# Shaping a minibinder against a bacterial sigma factor

The target was a bacterial RNA polymerase sigma factor.

Target sequence: MSNLFNRDRRRFEAFIRQHRPSLLGLARRLCARSSLEPEDLVQETFERAMPEFEHLKDRTDSAAAAWLCTTMTNRFLDYCRRQRTESRGMPHLALVQDLAVSPEETQENWALVSTDAFQKAIERLKPHLRDAYRLHAEGKRYNAIAEHFNVPVGTVGSWLTLARRDLKELLLPQVAVAREQGATSS

Starting minibinder: MDIQEIIAMAILYSAGELPEEEVEEVKKALKALKESGVSPEELLEELEGDPEAREKLRKFMKEFGIME

Structure prediction before any mutation:
């Protein structure tokens, strides 16, 4: 048993050494337009290959390379889909923090509001406020937002202030309902 | 462009994630492989263990005239 395990472990280490350079090259190409590190993508791919090695070790080099390539590419696509979902706006905590501008406005009030409720409230803003707030939520700097709308930077500041005010008005009833439901436990 | 990259690009294409200029690069690579003696069918055999990826590559090659 231990001799077979050591042989399989040595074979897997050799398999990694054989395929890693070309796989890393592909990973760098896939990740060129992404924040995902190529080395992390390669690492995850080999971690997935380890339990499958009994099926991979007897394949031709090209068939094993194809398996690694398809596995890595599908992991990359899943990463992209998750990033697009998470980057459609600020993470929930960041939205909570953006609205809670003073110590008197505790983050606990806005933390009761769901991500879906934040997104729906943003959709209900007047178009220029909505579009400006979305760019802000995507991490765009004020001067980039100002350039996008062809307005002074100070106008962007005013729009974001109005957007936050309107969001608070839209979301306050939902905070009140959530607090009543939590307090009554019904 | 090697076989691994061709497979990856076909998967990206199926997902709508491949820029048009890279589609042309893949087409050129597939034609060069065919001219070097690697048939489309031989290439698809490398994906025998992954029918979904195999079908994506097959559809790419049919769409762009690399195979019938």
């Amino acid at each position: 048993m231990s001799n077979l395990f050591n042989r399989d472990r040595r074979r897997f280490e050799a398999f990694i050494r054989q395929h890693r350079p070309s796989l890393l090259g592909l990973a760098r190409r896939l990740c060129a337009r992404s924040s995902l590190e190529p080395e992390d993508l390669v690492q995850e791919t080999f971690e997935r290959a380890m339990p499958e090695f009994e099926h991979l070790k007897d394949r031709t080099d090209s068939a094993a390379a194809a398996w690694l390539c398809t596995t890595m590419t599908n992991r990359f696509l899943d990463y992209c889909r998750r990033q697009r979902t998470e980057s459609r706006g600020m993470p929930h905590l960041a939205l909570v923090q953006d609205l809670a501008v003073s110590p008197e406005e505790t983050q606990e009030n806005w933390a009761l509001v769901s991500t879906d409720a934040f997104q729906k409230a943003i959709e209900r803003l007047k178009p220029h406020l909505r579009d400006a707030y979305r760019l802000h939520a995507e991490g765009k700097r004020y001067n980039a937002i100002a350039e996008h709308f062809n307005v002074p930077v100070g106008t962007v500041g005013s729009w974001l202030t109005l957007a936050r005010r309107d969001l608070k008005e839209l979301l306050l009833p939902q905070v009140a309902v959530a607090r009543e439901q939590g307090a009554t436990s019904s | 462009m090697d076989i691994q990259e061709i497979i990856a690009m076909a998967i990206l294409y199926s997902a709508g994630e491949l820029p048009e200029e890279e589609v042309e690069e893949v087409k050129k690579a597939l034609k060069a492989l065919k001219e070097s003696g690697v048939s489309p069918e031989e290439l698809l055999e490398e994906l025998e263990g992954d029918p979904e990826a195999r079908e994506k590559l097959r559809k790419f090659m049919k769409e762009f005239g690399i195979m019938e």

All structures, and every verdict on whether a swap helped binding, came from computation rather than measurement.

## Design 1

The swaps were alanine 8 to leucine, leucine 12 to glutamine and glutamate 46 to aspartate. On the target, Ala8 had touched Leu26 and Thr73, Leu12 lay among Leu30, Thr73, Phe76 and Leu77, and Glu46 hydrogen-bonded to Ser62.

Binding was predicted to be far weaker than for the baseline, the starting design. The variant could not be placed reliably, perhaps because leucine crowded a small space while glutamine brought polarity into a hydrophobic patch.

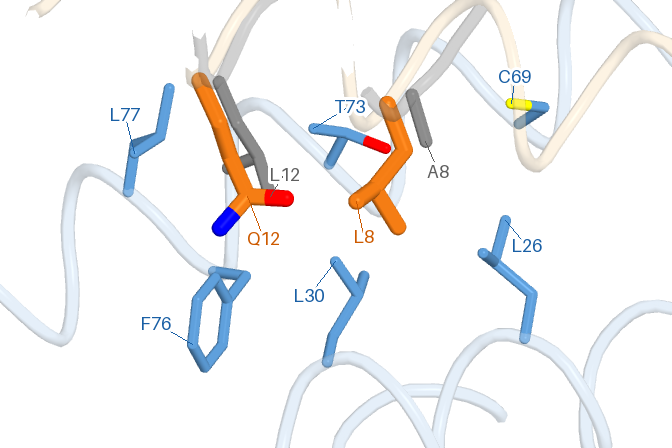
Alanine 8 to leucine and leucine 12 to glutamine near target Leu26, Leu30 and Thr73, with old side chains gray, new ones orange and target residues blue. Only one of the repeated predictions is pictured each time, with dashes for its possible hydrogen bonds; the discussion ignores those that don't recur across predictions.

## Design 2

This design changed alanine 15 to methionine, glutamate 46 to glutamine and glycine 49 to tyrosine. Ala15 had touched target Leu77, Glu46 bonded to target Ser62, and Gly49 had no lasting partner.

The modelled complex was about as stable as before, and the baseline stayed. Met15 still met target Leu77, Gln46 touched target Ser62 without the hydrogen bond, and Tyr49 reached target Arg59. That bond seemed dispensable, unless another swap compensated.

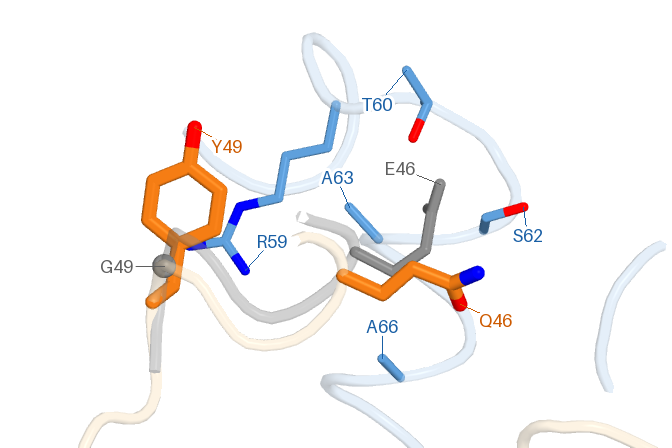
Glutamate 46 to glutamine and glycine 49 to tyrosine beside target Arg59 and Ser62.

## Design 3

Leucine 12 to phenylalanine, in the target's Leu30–Phe76–Leu77 patch, accompanied glutamate 46 to glutamine, beside target Ser62.

The variant performed worse than the baseline in the prediction, with no dependable placement. Since Gln46 had been tolerated in design 2, the likelier cause was a ring too bulky or rigid for leucine's space.

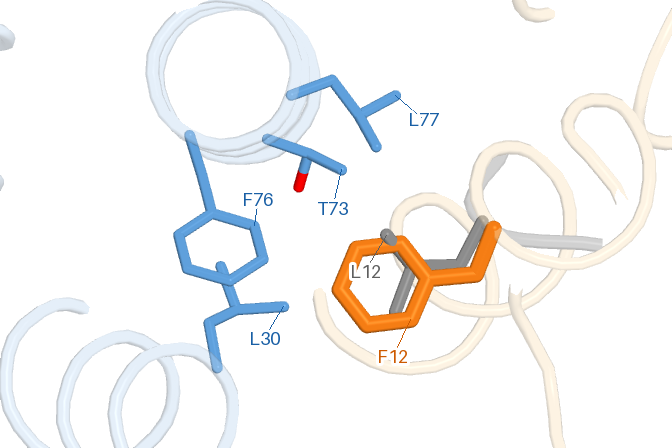
Leucine 12 to phenylalanine among target Leu30, Thr73, Phe76 and Leu77.

## Design 4

Next came methionine 9 to leucine, proline 19 to arginine and glutamate 21 to aspartate. Met9 had rested against target Arg29, while the other two only grazed target Arg33.

With these swaps, the design became a weaker predicted binder. It shifted, bringing Leu9 against target Leu77 and leaving Arg19 and Asp21 without steady partners. Added positive charge near the target's arginines may have contributed.

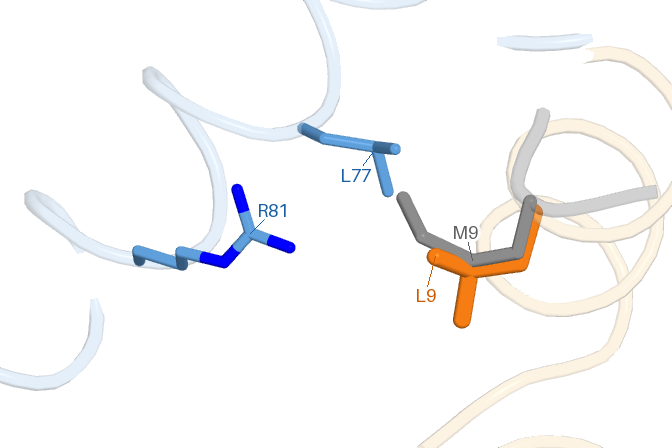
Methionine 9 to leucine with target Leu77 and Arg81.

## Design 5

Glutamate 5 to tyrosine was paired with leucine 12 to glycine. Glu5 had formed a salt bridge with target Arg29, and Leu12 filled the target's hydrophobic patch.

Much weaker binding than the baseline's was expected, and the position on the target was uncertain. Tyrosine cannot supply the salt bridge, and glycine probably both emptied the patch and loosened the binder's first helix.

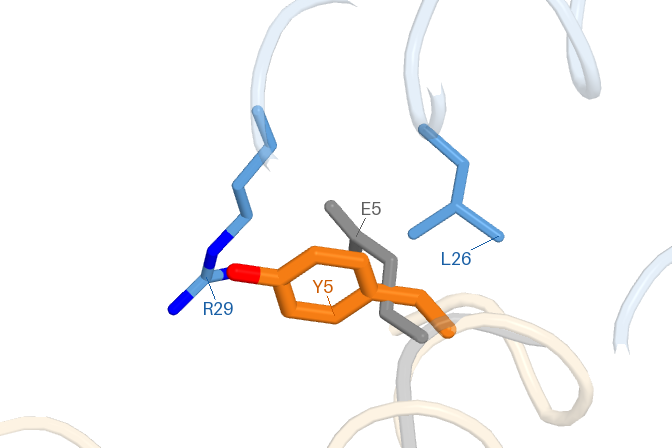
Glutamate 5 to tyrosine near target Leu26 and Arg29.

## Design 6

Here the swaps were glutamine 4 to asparagine and lysine 56 to threonine. Gln4 had lain against target Ala65 and Cys69, whereas Lys56 had no regular contact.

The computed complex was less stable. The binder moved, putting Asn4 beside target Leu30 and Phe76, while Thr56 stayed off the interface. A shorter polar side chain may have held the original spot poorly.

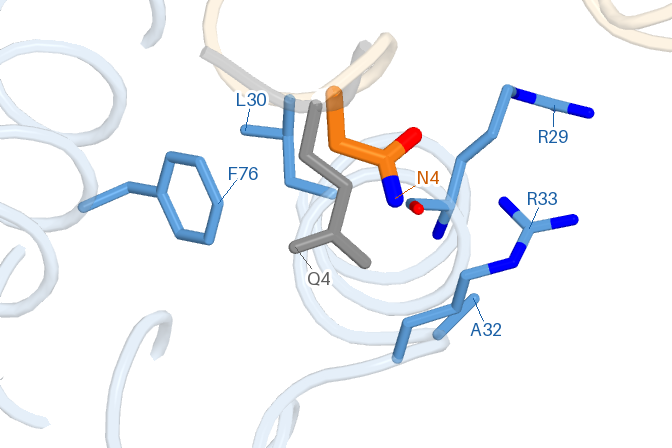
Glutamine 4 to asparagine near target Leu30 and Phe76.

## Design 7

This design combined methionine 1 to phenylalanine, glutamine 4 to arginine and glutamate 22 to lysine. Met1 and Glu22 had brushed target Arg29, and Gln4 covered target Ala65 and Cys69.

It fared far worse than the baseline in the modelling, which found no convincing arrangement. Arginine plausibly disfavored that nonpolar surface, and Lys22 may have repelled target Arg29.

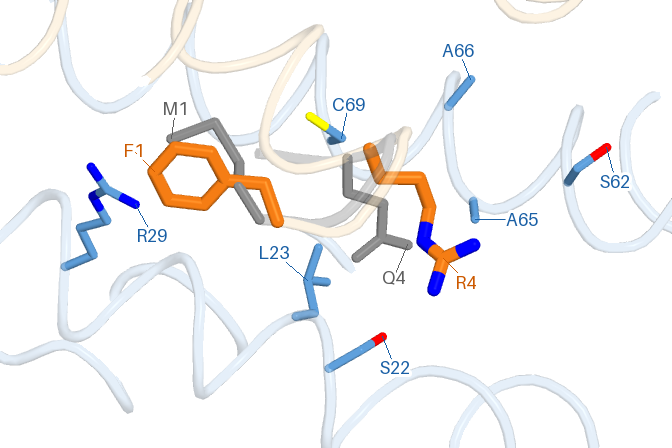
Glutamine 4 to arginine and methionine 1 to phenylalanine near target Arg29, Ala65 and Cys69.

## Design 8

The swaps were glutamine 4 to phenylalanine, methionine 9 to tryptophan and alanine 15 to glutamine. The old residues had touched the target at Ala65 and Cys69, at Arg29, and at Leu77, respectively.

Together they made a weaker predicted binder, without a trustworthy placement. Tryptophan's bulk or glutamine's polarity could have interfered, but the three effects could not be separated.

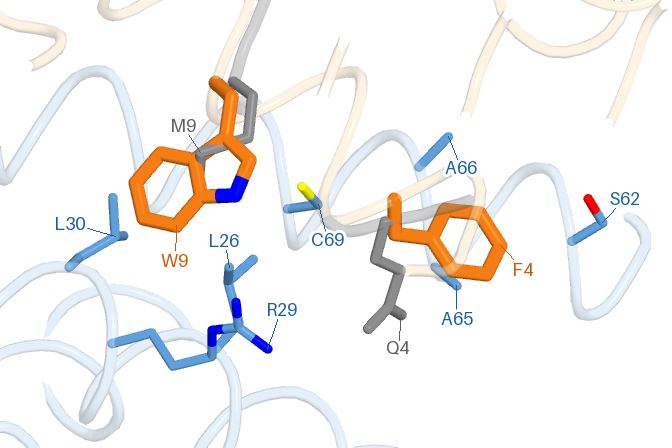
Glutamine 4 to phenylalanine and methionine 9 to tryptophan near target Arg29, Ala65 and Cys69.

## Design 9

Alanine 15 to glycine came with glutamate 17 to proline. Both old residues had touched target Leu77, and Glu17, in a loop, also formed a salt bridge with target Arg84.

The variant was expected to bind far more weakly than the baseline and could not be positioned with confidence. Proline removed the charge, and both swaps may have distorted the backbone where the first helix ended.

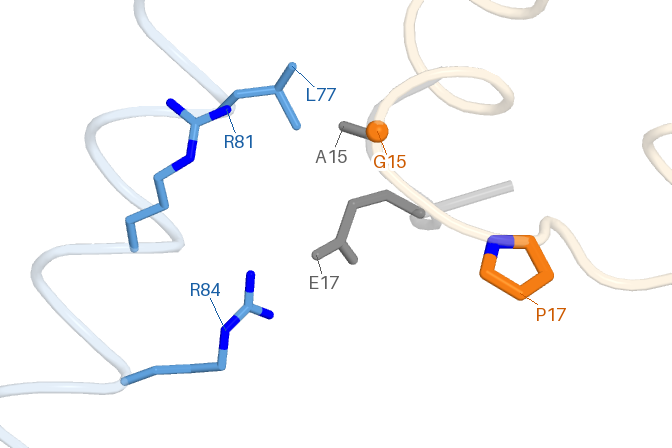
Glutamate 17 to proline and alanine 15 to glycine near target Leu77 and Arg84.

## Design 10

This design made three swaps: isoleucine 7 to methionine, alanine 8 to threonine and glutamate 17 to lysine. Their former partners on the target were Cys69, then Leu26 and Thr73, then Leu77 and Arg84.

Predicted stability of the complex fell sharply, and no clear binding mode emerged. Lysine probably turned attraction to target Arg84 into repulsion, and branched threonine may have crowded alanine's space.

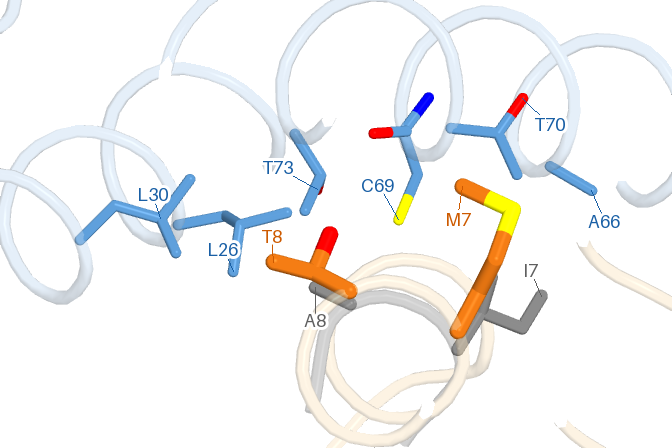
Alanine 8 to threonine and isoleucine 7 to methionine near target Leu26, Cys69 and Thr73.

## Design 11

The swaps were glutamate 5 to lysine, glutamate 17 to phenylalanine and glutamate 46 to alanine. These acids had paired with target Arg29, Arg84 and Ser62, respectively.

Against the target, the variant's computed performance was far below the baseline's, and its placement was unreliable. Giving up both salt bridges, one through charge reversal, was the likely reason.

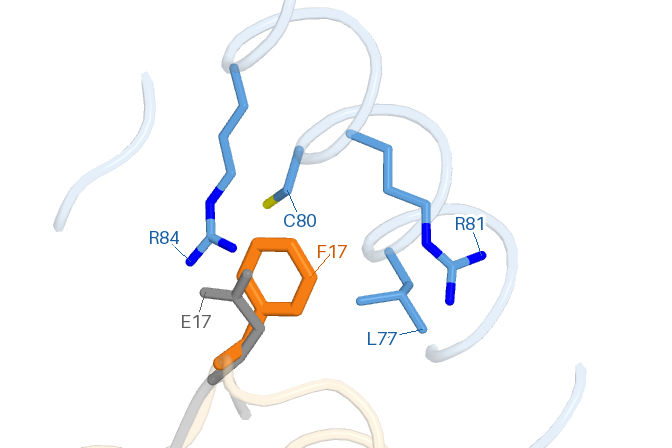
Glutamate 17 to phenylalanine near target Leu77, Cys80 and Arg84.

## Design 12

Glutamine 4 to phenylalanine was paired with glutamate 68 to glutamine. Gln4 had touched target Ala65 and Cys69, while Glu68 made no sustained contact.

The design became a tighter predicted binder and the new baseline, with both swaps carried forward. Phe4 spread across target Ala65, Ala66 and Cys69, and Gln68 remained off the interface. Although not tested alone, the ring plausibly helped by covering these small nonpolar side chains, which suggested that its companions had caused the loss in design 8.

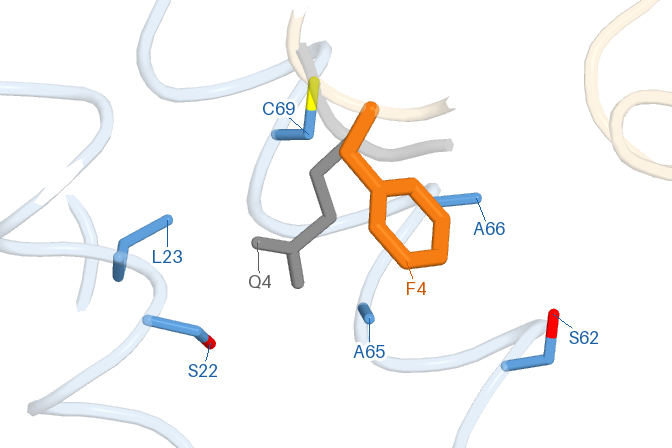
Glutamine 4 to phenylalanine against target Ala65, Ala66 and Cys69.

## Design 13

Isoleucine 7 to leucine accompanied glutamate 22 to methionine. Ile7 had touched target Cys69, and in the new baseline Glu22 formed salt bridges with target Arg29 and Arg33.

Binding was predicted to be weaker than the baseline's. Leu7 kept target Cys69 and added Ala66, while Met22 merely leaned on target Arg29. The lost charge pairing probably outweighed any extra packing.

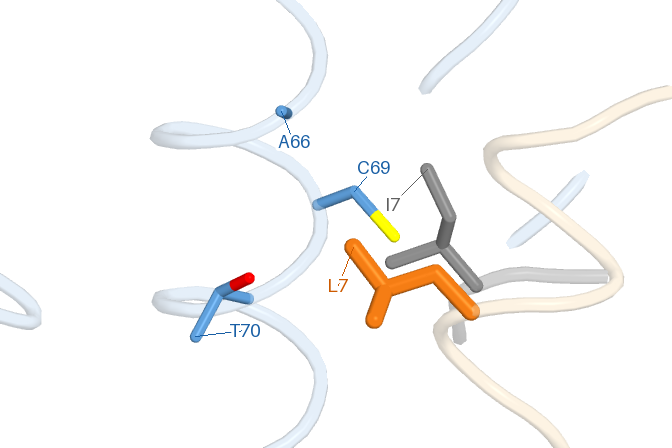
Isoleucine 7 to leucine beside target Ala66 and Cys69.

## Design 14

The swaps were phenylalanine 4 to tyrosine, glutamate 5 to leucine and glutamate 17 to tryptophan. On the target, Phe4 had covered Ala65, Ala66 and Cys69, Glu5 touched Leu26, and Glu17 met Leu77 and Arg84.

The modelled complex was far less stable, and the binder shifted. Tyr4 kept the ring's contacts and hydrogen-bonded to the backbone of target Ser62, Leu5 touched target Leu26 and Arg29, and Trp17 lay against target Leu77 and Cys80. These contacts apparently could not repay the loss of two acids and the salt bridge to target Arg84.

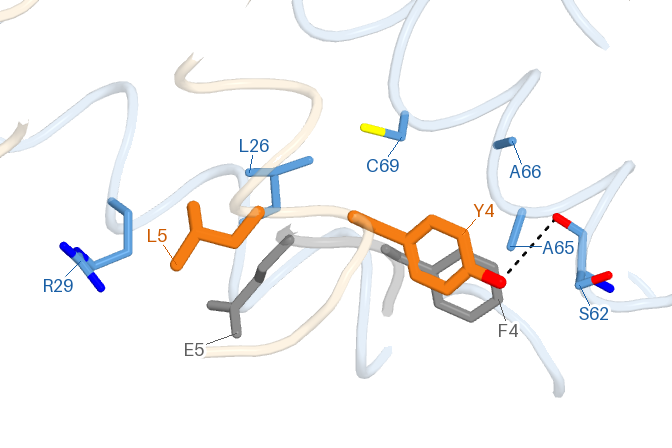
Phenylalanine 4 to tyrosine and glutamate 5 to leucine near target Leu26, Arg29, Ser62 and Cys69.

## Design 15

This design changed isoleucine 11 to leucine, valine 38 to methionine and glutamate 46 to tryptophan. Ile11 had touched target Thr70 and Thr73, Val38 had no consistent partner, and Glu46 hydrogen-bonded to target Ser62.

It outperformed the baseline in the prediction and replaced it, with all three swaps retained. Leu11 kept both threonine contacts, Trp46 rested against target Ser62, and Met38 stayed off the interface. Meanwhile, binder Leu12 lost target Thr73 and Phe76, and binder Asp50 lost a hydrogen bond to target Thr70. The contacts did not explain the gain, though leucine's helix preference or tryptophan's broad face might have helped.

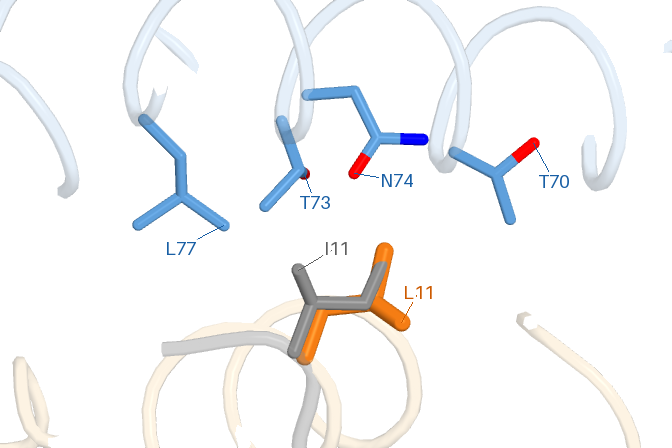
Isoleucine 11 to leucine beside target Thr70 and Thr73.

## Design 16

Next came alanine 8 to leucine, leucine 18 to tryptophan and tryptophan 46 to glutamine. Ala8 had touched target Leu26 and Thr73, Leu18 had no steady partner, and Trp46 met target Ser62.

These swaps produced a far weaker predicted binder. Leu8 kept target Leu26 but traded Thr73 for Leu30, Trp18 found no lasting contact, and Gln46 only skimmed target Ser62, Ala63 and Ala66. Binder Phe4 gained target Ser62, and binder Leu12 regained target Phe76. Leucine may have wedged the helix out of its close fit, and losing Trp46 may have added to the cost.

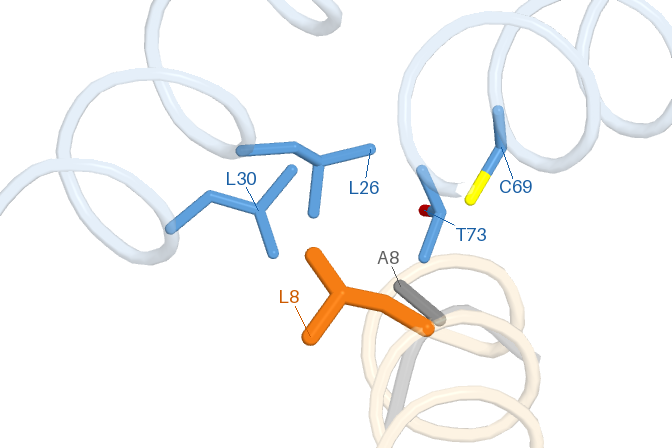
Alanine 8 to leucine near target Leu26, Leu30 and Thr73.

## Design 17

The swaps were leucine 12 to aspartate, glutamate 20 to threonine and glutamate 21 to lysine. Leu12 had touched target Leu30 and Leu77, Glu20 had no regular contact, and Glu21 grazed target Arg33.

Much weaker binding than the baseline's was expected, with no reliable placement. Burying a charge between the target's leucines was probably the main penalty.

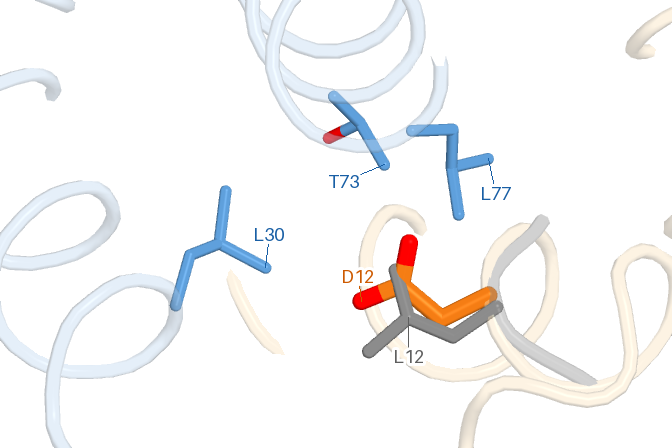
Leucine 12 to aspartate near target Leu30, Thr73 and Leu77.

## Design 18

This design combined glutamate 17 to phenylalanine, leucine 18 to aspartate and glutamate 20 to aspartate. Only Glu17 had steady partners, target Leu77 and Arg84.

The computed complex was much less stable, and its geometry was uncertain. Nearby aspartates apparently could not replace Glu17's salt bridge.

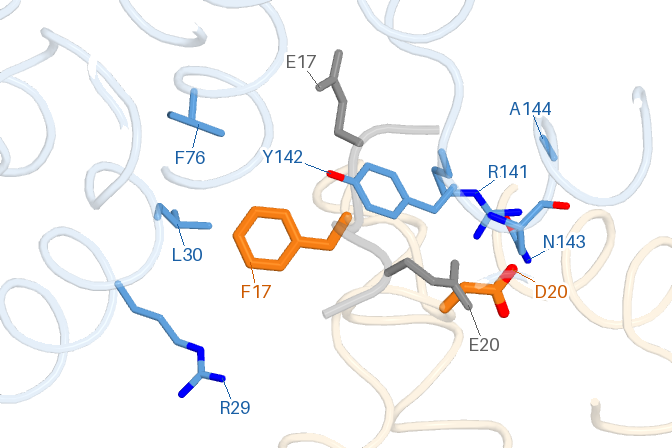
Glutamate 17 to phenylalanine and glutamate 20 to aspartate, with target Arg29, Phe76 and Tyr142 among the residues drawn.

## What the target favors

Design 15 was the best overall, predicted to bind far better than the start through a confidently modelled interface. It carried Phe4, Leu11, Met38, Trp46 and Gln68.

Final sequence: MDIFEIIAMALLYSAGELPEEEVEEVKKALKALKESGMSPEELLEWLEGDPEAREKLRKFMKEFGIMQ

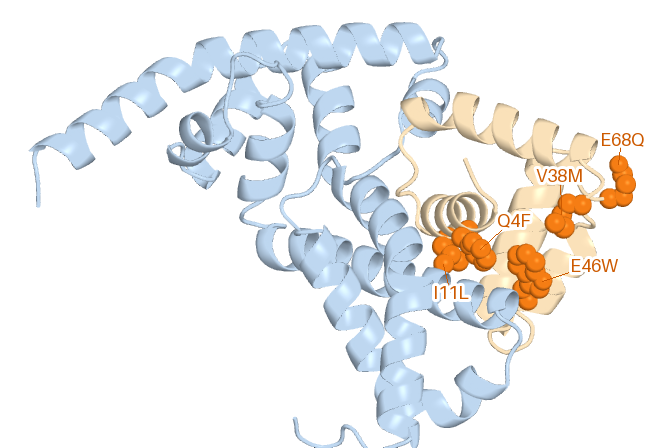
The final complex, with the target pale blue, the binder pale orange and side chains that differ from the start as orange spheres.

Since every design combined swaps, individual preferences remain inferences. The predictions favor a first helix with a closely fitted nonpolar face: Phe4 over target Ala65, Ala66 and Cys69, Ile7 against target Cys69, a small Ala8 by target Leu26 and Thr73, and Leu11 against target Thr70 and Thr73. Leu12 belongs between target Leu30 and Leu77, with alanine or possibly methionine at binder position 15. Tryptophan suited binder position 46, where the hydrogen bond to target Ser62 appeared unnecessary.

Around that face, the predictions favor acids: binder Glu17 for target Arg84, and binder Glu5, Glu22 and Glu25 for target Arg29. They argue against enlarging Ala8, replacing Leu12 with a polar, aromatic or tiny residue, and trading Glu5, Glu17 or Glu22 for a neutral or positive one.